Nanobody variants against a putative Spiroplasma choline kinase

The nanobody covers a surface of a putative choline kinase from Spiroplasma that is made up of a helical stretch near the C-terminus, shorter helical segments and several neighbouring loops. All structures and effects on binding described here are computational predictions, and none is measured.

Target sequence: MKYKCWKKLALGITNQNYLTNNNLFVRYSLPDTAFYLDHQNEIKVLEALKTTPWTIPIVDYGFEENNFYLVSHYLTNSTTIDANNLTPSLLKEASTLLKNLWAIKIDNDVVFNPKQFLNNFKVKIKTPLVDLTGYEKTIDYQKLATPTKDLVLCHNDLNPGNFLISKNKMYLIDFEYAMYNDRLFDIGSFISETLTKQEDINLWLTFFDLSPQEKEKLAAWINYQNILWIYWATYMYQERQNPIFYDIILAKYQKLKQEGQRF

Starting nanobody sequence: QVKLQESGGGLVQPGGSLRLSCASSVPLYWFYIMGWYRQAPGKQRELVAGIRLSGATNYADSVKGRFTISRDDAKNTVFLQMNSLTTEDTAVYYCNALRYGSYIRFDYWGQGTQVTVSS

Co-folded model of the target and the binder:
Amino acid sequence: MKYKCWKKLALGITNQNYLTNNNLFVRYSLPDTAFYLDHQNEIKVLEALKTTPWTIPIVDYGFEENNFYLVSHYLTNSTTIDANNLTPSLLKEASTLLKNLWAIKIDNDVVFNPKQFLNNFKVKIKTPLVDLTGYEKTIDYQKLATPTKDLVLCHNDLNPGNFLISKNKMYLIDFEYAMYNDRLFDIGSFISETLTKQEDINLWLTFFDLSPQEKEKLAAWINYQNILWIYWATYMYQERQNPIFYDIILAKYQKLKQEGQRF
Amino acid sequence: QVKLQESGGGLVQPGGSLRLSCASSVPLYWFYIMGWYRQAPGKQRELVAGIRLSGATNYADSVKGRFTISRDDAKNTVFLQMNSLTTEDTAVYYCNALRYGSYIRFDYWGQGTQVTVSS
């Protein structure tokens, strides 16, 4: 490795993450993610974000034996958003970071294709672990279609761990899925991964001024994402055999069966 | 907020049994792993038992064969059946639930319930 790694971090379920002895964070991507991650696009996104005060600047990046690596500063004594630390001010701040991201313009942008992206995992799965056939039929791709004028740079992988807090300042991290998409994808991901109470969901939605049609489309995106991430986790379990991915499959499958978890 | 509420602790004689319960304010499938930890006075908190959504379990060596963790998803409750108790099992028992993020592990804790094993 180009960087002398002091400590392999136990966190991070898809990448290999390291801390160096001079306080740098190093992320190594593995080959089994290469078919669905676009690290050349990630580099473009990071370059467009390099002067923003709400992201962590990259120090270096490259390929080692065809595996992408990314180096950034490590923010010590940081926390993240958590289902139990939510306040109206934290939710407002998170919504502001998303709006800042959506306003970034990138030349020659990559656009998210929901049908193709889901199918990329589906064709690689040899042994399904849960039965998604009925649920997959509920995906309304016509409703998900997004006119070019409505496409913005989305994070596309929002979970509370991607909102880093250090010295009372919030940062958005981890742009490996970032590409042009419907902003409702990001809004829905935050609901699905962070919010457990209807009152928090209602407050979150007040920051975006959604029409009734946008709320219907949001529900359709949440349904799509819940199915997508089961396909992703099934593929990752197949390749890695890490029980974490089986946990994710079961958690999201039970959520689909309940359907009452939508907003 | 996510809330875990323990119950079932108390005073018991050596060789006796107790059943601890942990009620969750959210469906259990929101978490990936649930479990029980304990802390005796002057000691560090230690894992006692864990259970995954799959039903797979793990136990500390000191409790294997005596303690059984289980879950009832319909009741949003996790249980710890404690048999053949000894004075060494005296501690505050904490319910724990775990969910993963990209770079961080999210732990949720109950307030604890006292278990005292004495003659």
């Amino acid at each position: 490795m180009k960087y002398k790694c002091w400590k392999k971090l136990a966190l991070g379920i898809t990448n290999q993450n390291y801390l160096t002895n001079n306080n740098l964070f190093v992320r190594y991507s593995l080959p089994d993610t290469a078919f669905y991650l676009d690290h050349q696009n990630e580099i473009k996104v990071l370059e467009a974000l390099k002067t923003t005060p709400w992201t962590i600047p990259i120090v270096d990046y490259g390929f080692e034996e065809n595996n992408f690596y990314l180096v950034s500063h490590y923010l010590t004594n940081s926390t993240t958003i958590d289902a139990n630390n939510l306040t109206p001010s934290l939710l407002k701040e998170a919504s502001t970071l998303l709006k800042n991201l959506w306003a970034i313009k990138i030349d020659n942008d990559v656009v998210f294709n929901p049908k193709q992206f889901l199918n990329n995992f589906k064709v690689k799965i040899k042994t399904p672990l849960v039965d998604l056939t009925g649920y997959e039929k509920t995906i309304d791709y016509q409703k998900l279609a997004t006119p070019t004028k409505d496409l913005v740079l989305c994070h596309n992988d929002l979970n509370p761990g991607n909102f880093l807090i250090s010295k009372n300042k919030m940062y958005l991290i981890d742009f490996e899925y970032a590409m042009y998409n419907d902003r409702l994808f990001d809004i829905g991901s935050f609901i699905s991964e962070t919010l457990t109470k209807q009152e928090d969901i209602n407050l979150w939605l007040t920051f975006f001024d959604l029409s009734p049609q946008e709320k219907e489309k949001l529900a359709a995106w949440i349904n799509y994402q819940n199915i997508l991430w089961i396909y992703w986790a099934t593929y990752m379990y197949q390749e890695r055999q890490n029980p974490i991915f089986y946990d994710i499959i079961l958690a999201k499958y039970q959520k689909l069966k309940q359907e009452g978890q939508r907003f | 907020q996510v809330k875990l509420q323990e119950s079932g602790g108390g005073l018991v004689q050596p060789g006796g049994s107790l059943r601890l319960s942990c009620a969750s304010s959210v469906p259990l499938y929101w978490f990936y792993i649930m479990g029980w930890y304990r802390q005796a006075p002057g000691k560090q908190r230690e894992l006692v038992a864990g259970i995954r959504l799959s039903g797979a379990t793990n136990y500390a060596d000191s409790v294997k064969g005596r303690f059984t963790i289980s879950r009832d998803d319909a009741k949003n409750t996790v249980f710890l059946q404690m048999n053949s108790l000894t004075t060494e099992d005296t501690a505050v028992y904490y319910c724990n639930a775990l969910r993963y993020g990209s770079y961080i592990r999210f732990d949720y804790w109950g307030q604890g319930t006292q278990v005292t094993v004495s003659s």

Residues are numbered sequentially along each chain, without an antibody numbering scheme. Every replacement is in the binder. Each variant is built on and compared with the baseline, meaning the best design up to that point.

Variant 1. If R99V is introduced into the binder, binding to the target is predicted to weaken sharply. R99, in CDR3, forms a salt bridge with the target's E193, and with valine in its place the complex cannot be modelled with confidence. A short, uncharged side chain cannot pair with glutamate, which suggests that the bridge helps anchor the binder. The starting design remains the baseline.

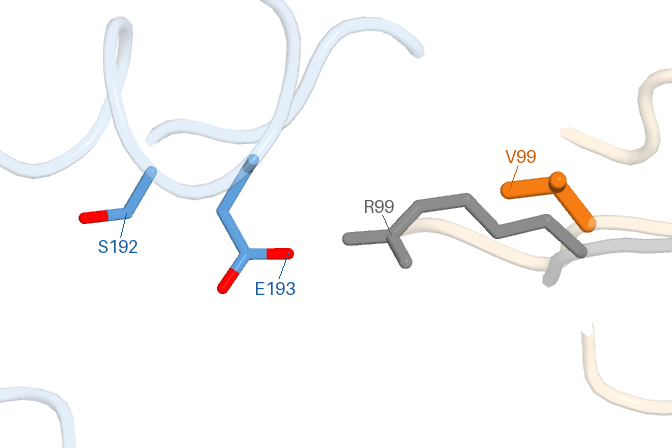
R99V near target S192 and E193, with the variant laid onto the earlier design's pose, the old side chain gray, the new one orange and target residues blue. Only one of the repeated predictions is pictured each time, with dashes for its possible hydrogen bonds; only those that persist from model to model count as bonds in the text.

Variant 2. The Y32H variant, set against the baseline, is predicted to be a stronger binder. The CDR1 tyrosine lies against the target's D247, I248 and A251 on the C-terminal helical stretch. Histidine keeps D247 and I248 but no longer reaches A251. Its smaller, polar ring may sit more comfortably beside the aspartate, although no new bond appears to confirm this. Y32H enters the baseline.

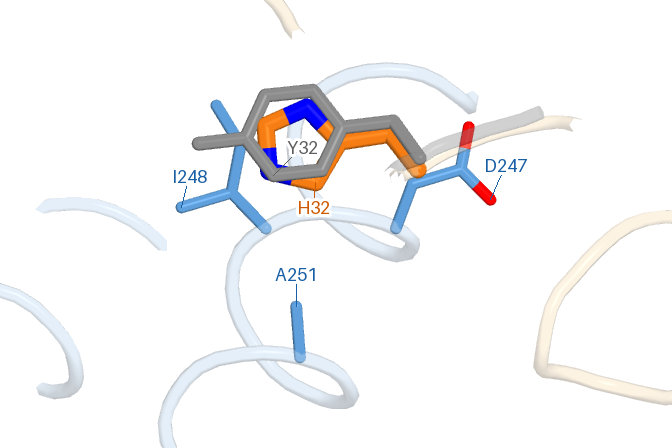
Y32H with target D247, I248 and A251.

Variant 3. Binding-wise, the variant combining Y29W and Y103F is predicted to be impaired. In CDR1, Y29 rests on the target's Q254, K255, Q258 and E259 and hydrogen-bonds to E259. Tryptophan loses E259 and bonds to Q258 instead. In CDR3, Y103 hydrogen-bonds to the target's D174, whereas phenylalanine lies against G161 and I173 and makes a backbone-to-backbone hydrogen bond with G12. Each replacement removes a hydroxyl and a bond to an acidic residue, so either could be responsible. Neither is kept.

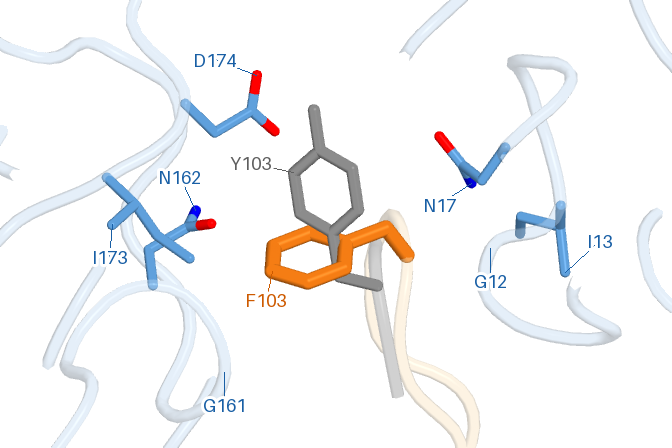
Y103F with target G12, I13, N17, G161, N162, I173 and D174.

Variant 4. With F31W in the binder, binding is expected to weaken. F31, in CDR1, only grazes the target's A251, and tryptophan only grazes N84. Elsewhere, the binder's V2 settles against N84, but Q1 loses its hold on that residue and Y29 loses its packing against E259. The larger ring seems to disturb its neighbours while adding little contact of its own. F31 stays.

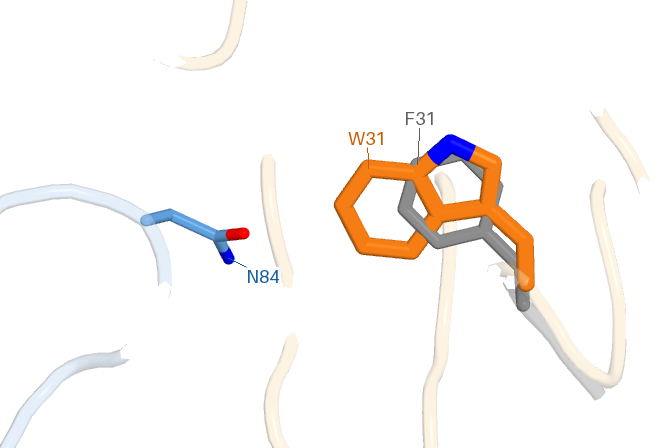
F31W with target N84.

Variant 5. The variant carrying L53I and L98Q, compared with the baseline, is a stronger binder in the prediction. In CDR2, isoleucine preserves leucine's contacts with the target's L250 and A251 and adds D247, so its branched shape may suit this partly hydrophobic patch. Position 98, in CDR3, has no consistent target contact as either residue. The binder's H32 also picks up the target's I244, and Y100 picks up I13. The gain cannot be assigned to one replacement, and both are carried forward.

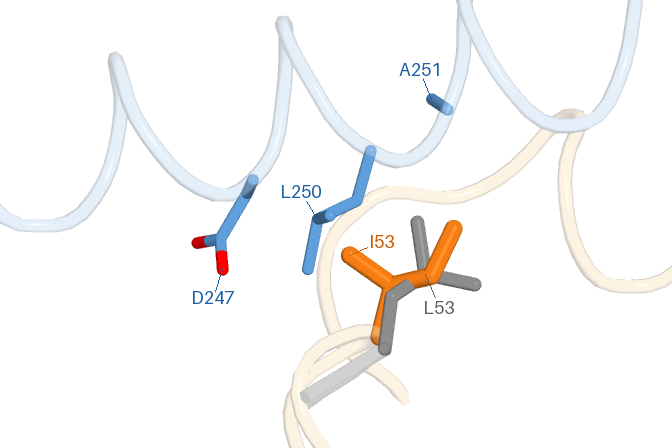
L53I with target D247, L250 and A251.

Variant 6. In terms of binding, the variant with H32Y and I53L is computed to be impaired. Both positions return to their starting residues while Q98 remains. Y32 regains the target's A251 but gives up I244, L53 loses D247, and Y100 lets go of I13. This supports H32 and I53 as a pair and indicates that Q98 alone does not deliver the gains so far. The baseline keeps both.

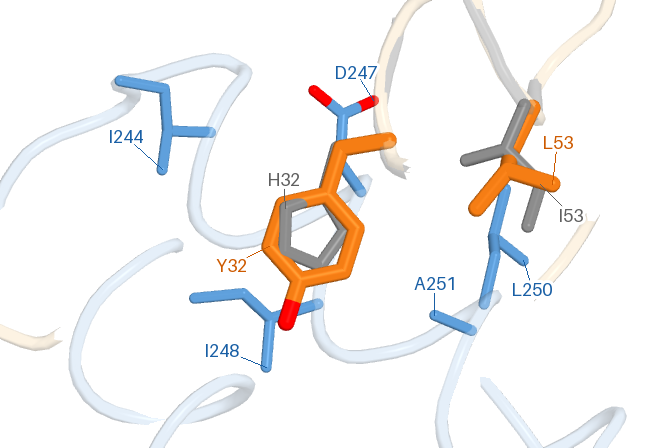
H32Y and I53L with target I244, D247, I248, L250 and A251.

Variant 7. If S54E is introduced, predicted binding falls steeply. The small CDR2 serine sits against the target's Y246. Glutamate lies against L250 instead and brings its negative charge close to D247. The binder's I53 loses contact with that aspartate, and R52 loses P243. Charge repulsion is the likely cause, perhaps compounded by the extra bulk. S54 is retained.

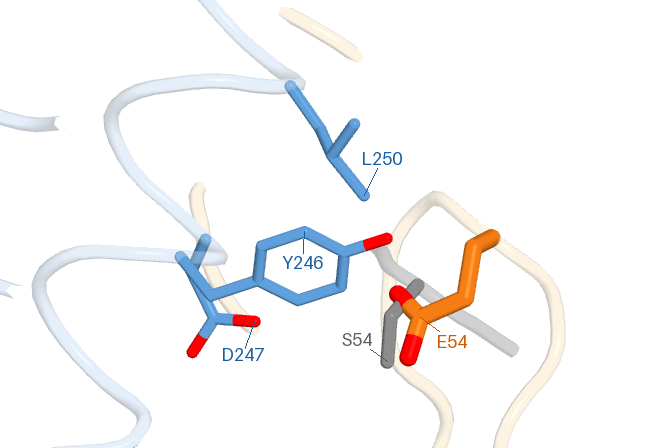
S54E with target Y246, D247 and L250.

Variant 8. The D107E variant, set against the baseline, is modelled as a stronger binder. Neither acidic side chain makes lasting contact with the target from this CDR3 position, but contacts shift elsewhere. The binder's Y100 leaves the target's I13 to pack against D247 and hydrogen-bond to it, W30 trades A83 for T194, and H32 releases I244. The longer side chain may act indirectly, by adjusting how CDR3 sits. D107E joins the baseline.

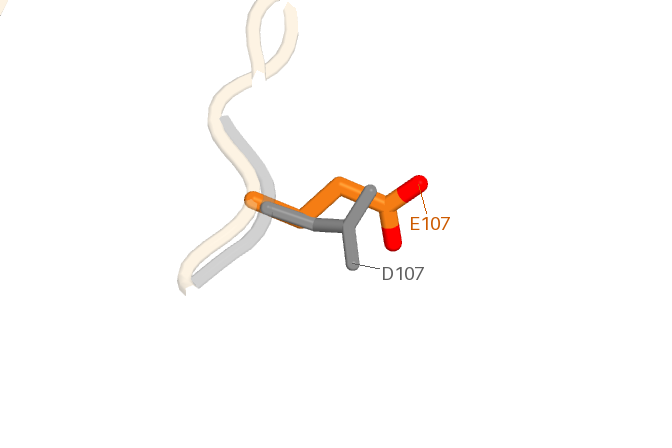
D107E, with no target residue close enough to be drawn.

Variant 9. Binding-wise, the Y29A variant is expected to be impaired. Tyrosine spans the target's Q254, K255 and Q258 and hydrogen-bonds to E259, while alanine reaches only Q254. The binder's Y103 gains contacts with N17 and D174, including a hydrogen bond to the latter, but these apparently do not make up for the lost coverage of the helix. Y29 stays.

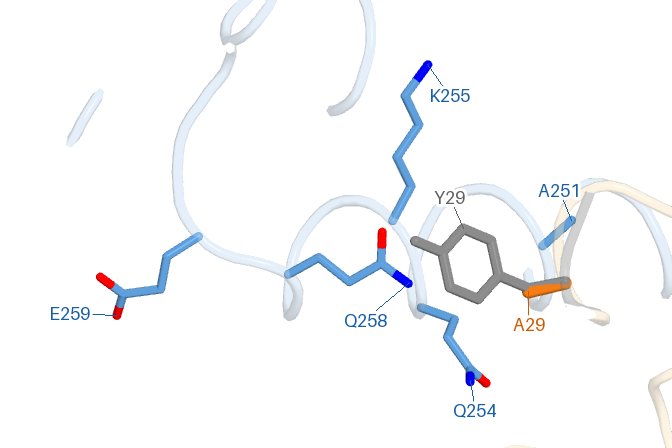
Y29A with target A251, Q254, K255, Q258 and E259.

Variant 10. Introducing Y108F is predicted to weaken binding. Y108, at the end of CDR3, lies against N84 in a target loop and hydrogen-bonds to nearby D82. Phenylalanine keeps the packing but lacks the hydroxyl for that bond. The binder's V2 also loses its backbone hydrogen bond to N84, and Y100 detaches from D247. The hydroxyl therefore seems to help hold the binder in position, and tyrosine is kept.

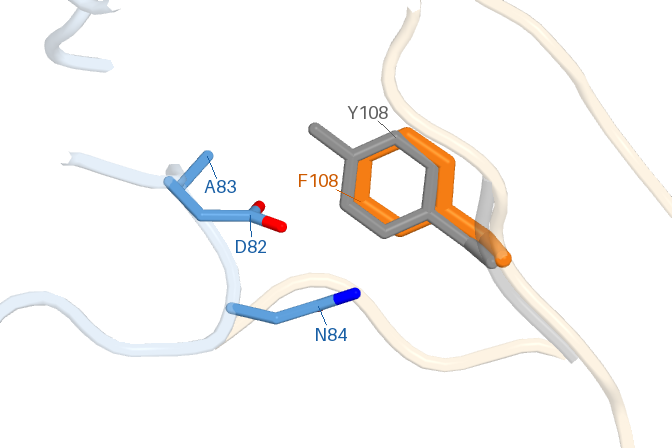
Y108F with target D82, A83 and N84.

Variant 11. The R99I variant, relative to the baseline, is predicted to be a weaker binder. The salt bridge to the target's E193 disappears, and the binder adopts a different pose in which isoleucine touches I13 and I244. As with valine, an uncharged side chain fails to maintain the original arrangement, which strengthens the case for the charge pair as an anchor. R99 remains.

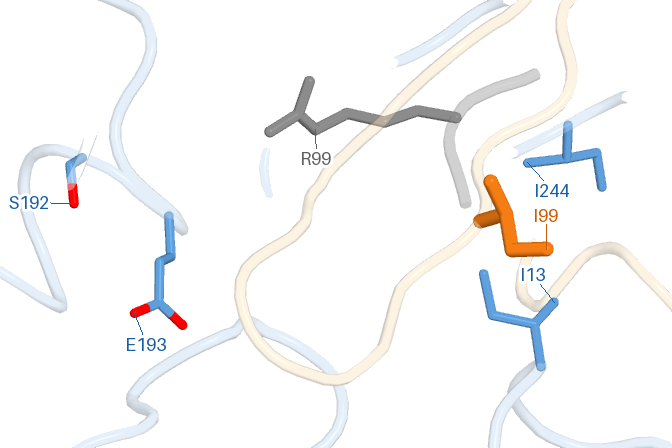
R99I with target I13, S192, E193 and I244.

Variant 12. As for binding, the F106Q variant is computed to be impaired. At this CDR3 position, glutamine touches the same target residues as phenylalanine, D82 and P160, so the local contacts do not explain the result. An aromatic ring may simply pack better against proline than a flexible amide does. Elsewhere, the binder's Y100 trades D247 and I248 for I13, while H32 and I104 gain some packing. F106 is kept.

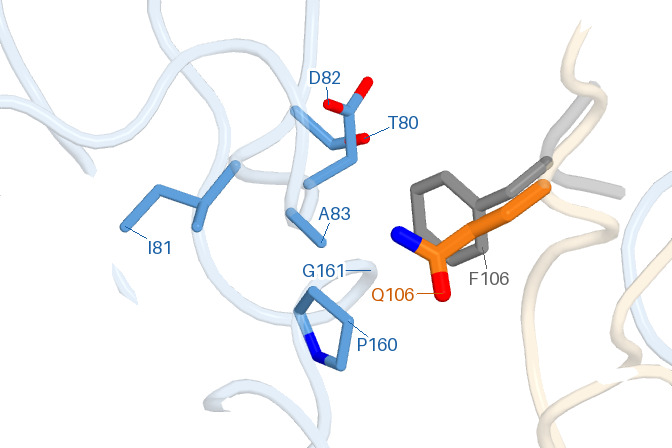
F106Q with target T80, I81, D82, A83, P160 and G161.

Variant 13. If Y29R is introduced, binding is expected to weaken greatly. Arginine still lies against the target's Q254 and K255, hydrogen-bonds to Q258, and replaces tyrosine's hydrogen bond to E259 with a salt bridge. Reaching E259 thus appears insufficient. The loss of the flat ring, or a positive charge near K255, may outweigh the new bonds. The binder's Y100 again leaves D247 and I248. The baseline is unchanged.

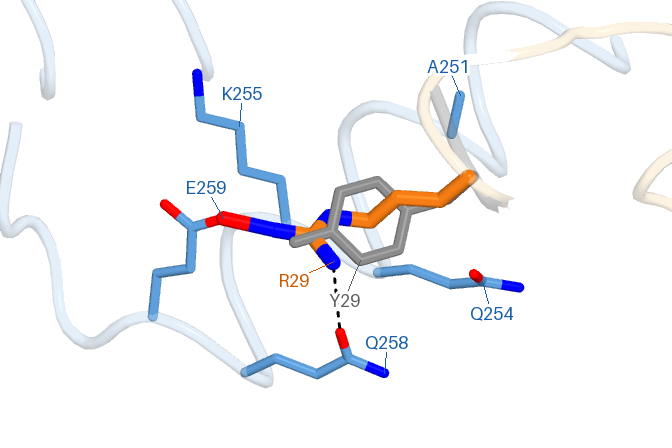
Y29R with target A251, Q254, K255, Q258 and E259.

Variant 14. The variant combining Y29F and Y108R, set against the baseline, is predicted to be a much weaker binder. F29 still covers the target's Q254, K255 and Q258 but cannot hydrogen-bond to E259. R108 touches N84 but, despite its opposite charge, forms no bond with D82. The binder's Y100 also loses D247 and I248. Both lost tyrosine bonds plausibly contribute, though their shares cannot be separated. Neither replacement is kept.

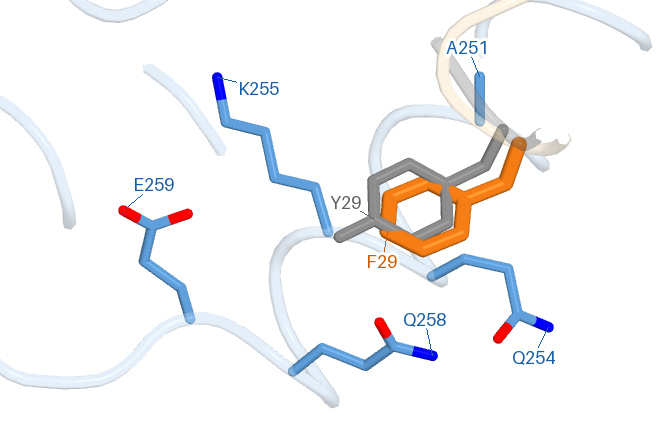
Y29F with target A251, Q254, K255, Q258 and E259.

The best design overall is variant 8, which carries Y32H, L53I, L98Q and D107E. It is predicted to bind far better than the starting design, and its interface is modelled with confidence.

Final nanobody sequence: QVKLQESGGGLVQPGGSLRLSCASSVPLYWFHIMGWYRQAPGKQRELVAGIRISGATNYADSVKGRFTISRDDAKNTVFLQMNSLTTEDTAVYYCNAQRYGSYIRFEYWGQGTQVTVSS

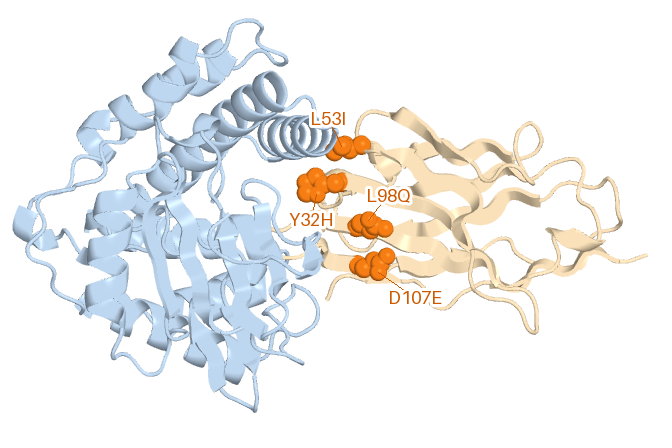
The whole final complex, with the target pale blue, the binder pale orange and the side chains that differ from the start as orange spheres.

Against this target, the predictions favor a binder that pairs polar side chains with its acidic residues and packs closely around them. Binder R99 should supply the positive charge for the target's E193. Tyrosines are favored at 29 and 108, where the ring covers the surface and the hydroxyl reaches E259 or D82, and phenylalanine is favored at 106 against P160. Around the target's D247, the favored arrangement has histidine at binder position 32, isoleucine at 53 (tested only alongside other replacements) and a small neutral serine at 54, with R52 forming a salt bridge and Y100 a hydrogen bond. Glutamate at 107 appears to support this arrangement without touching the target.

The predictions argue against negative charge near the target's D247, aliphatic side chains at binder position 99, extra bulk at 31, glutamine at 106 and giving up either tyrosine at 29 or 108, even for an arginine that could pair with the neighbouring acid.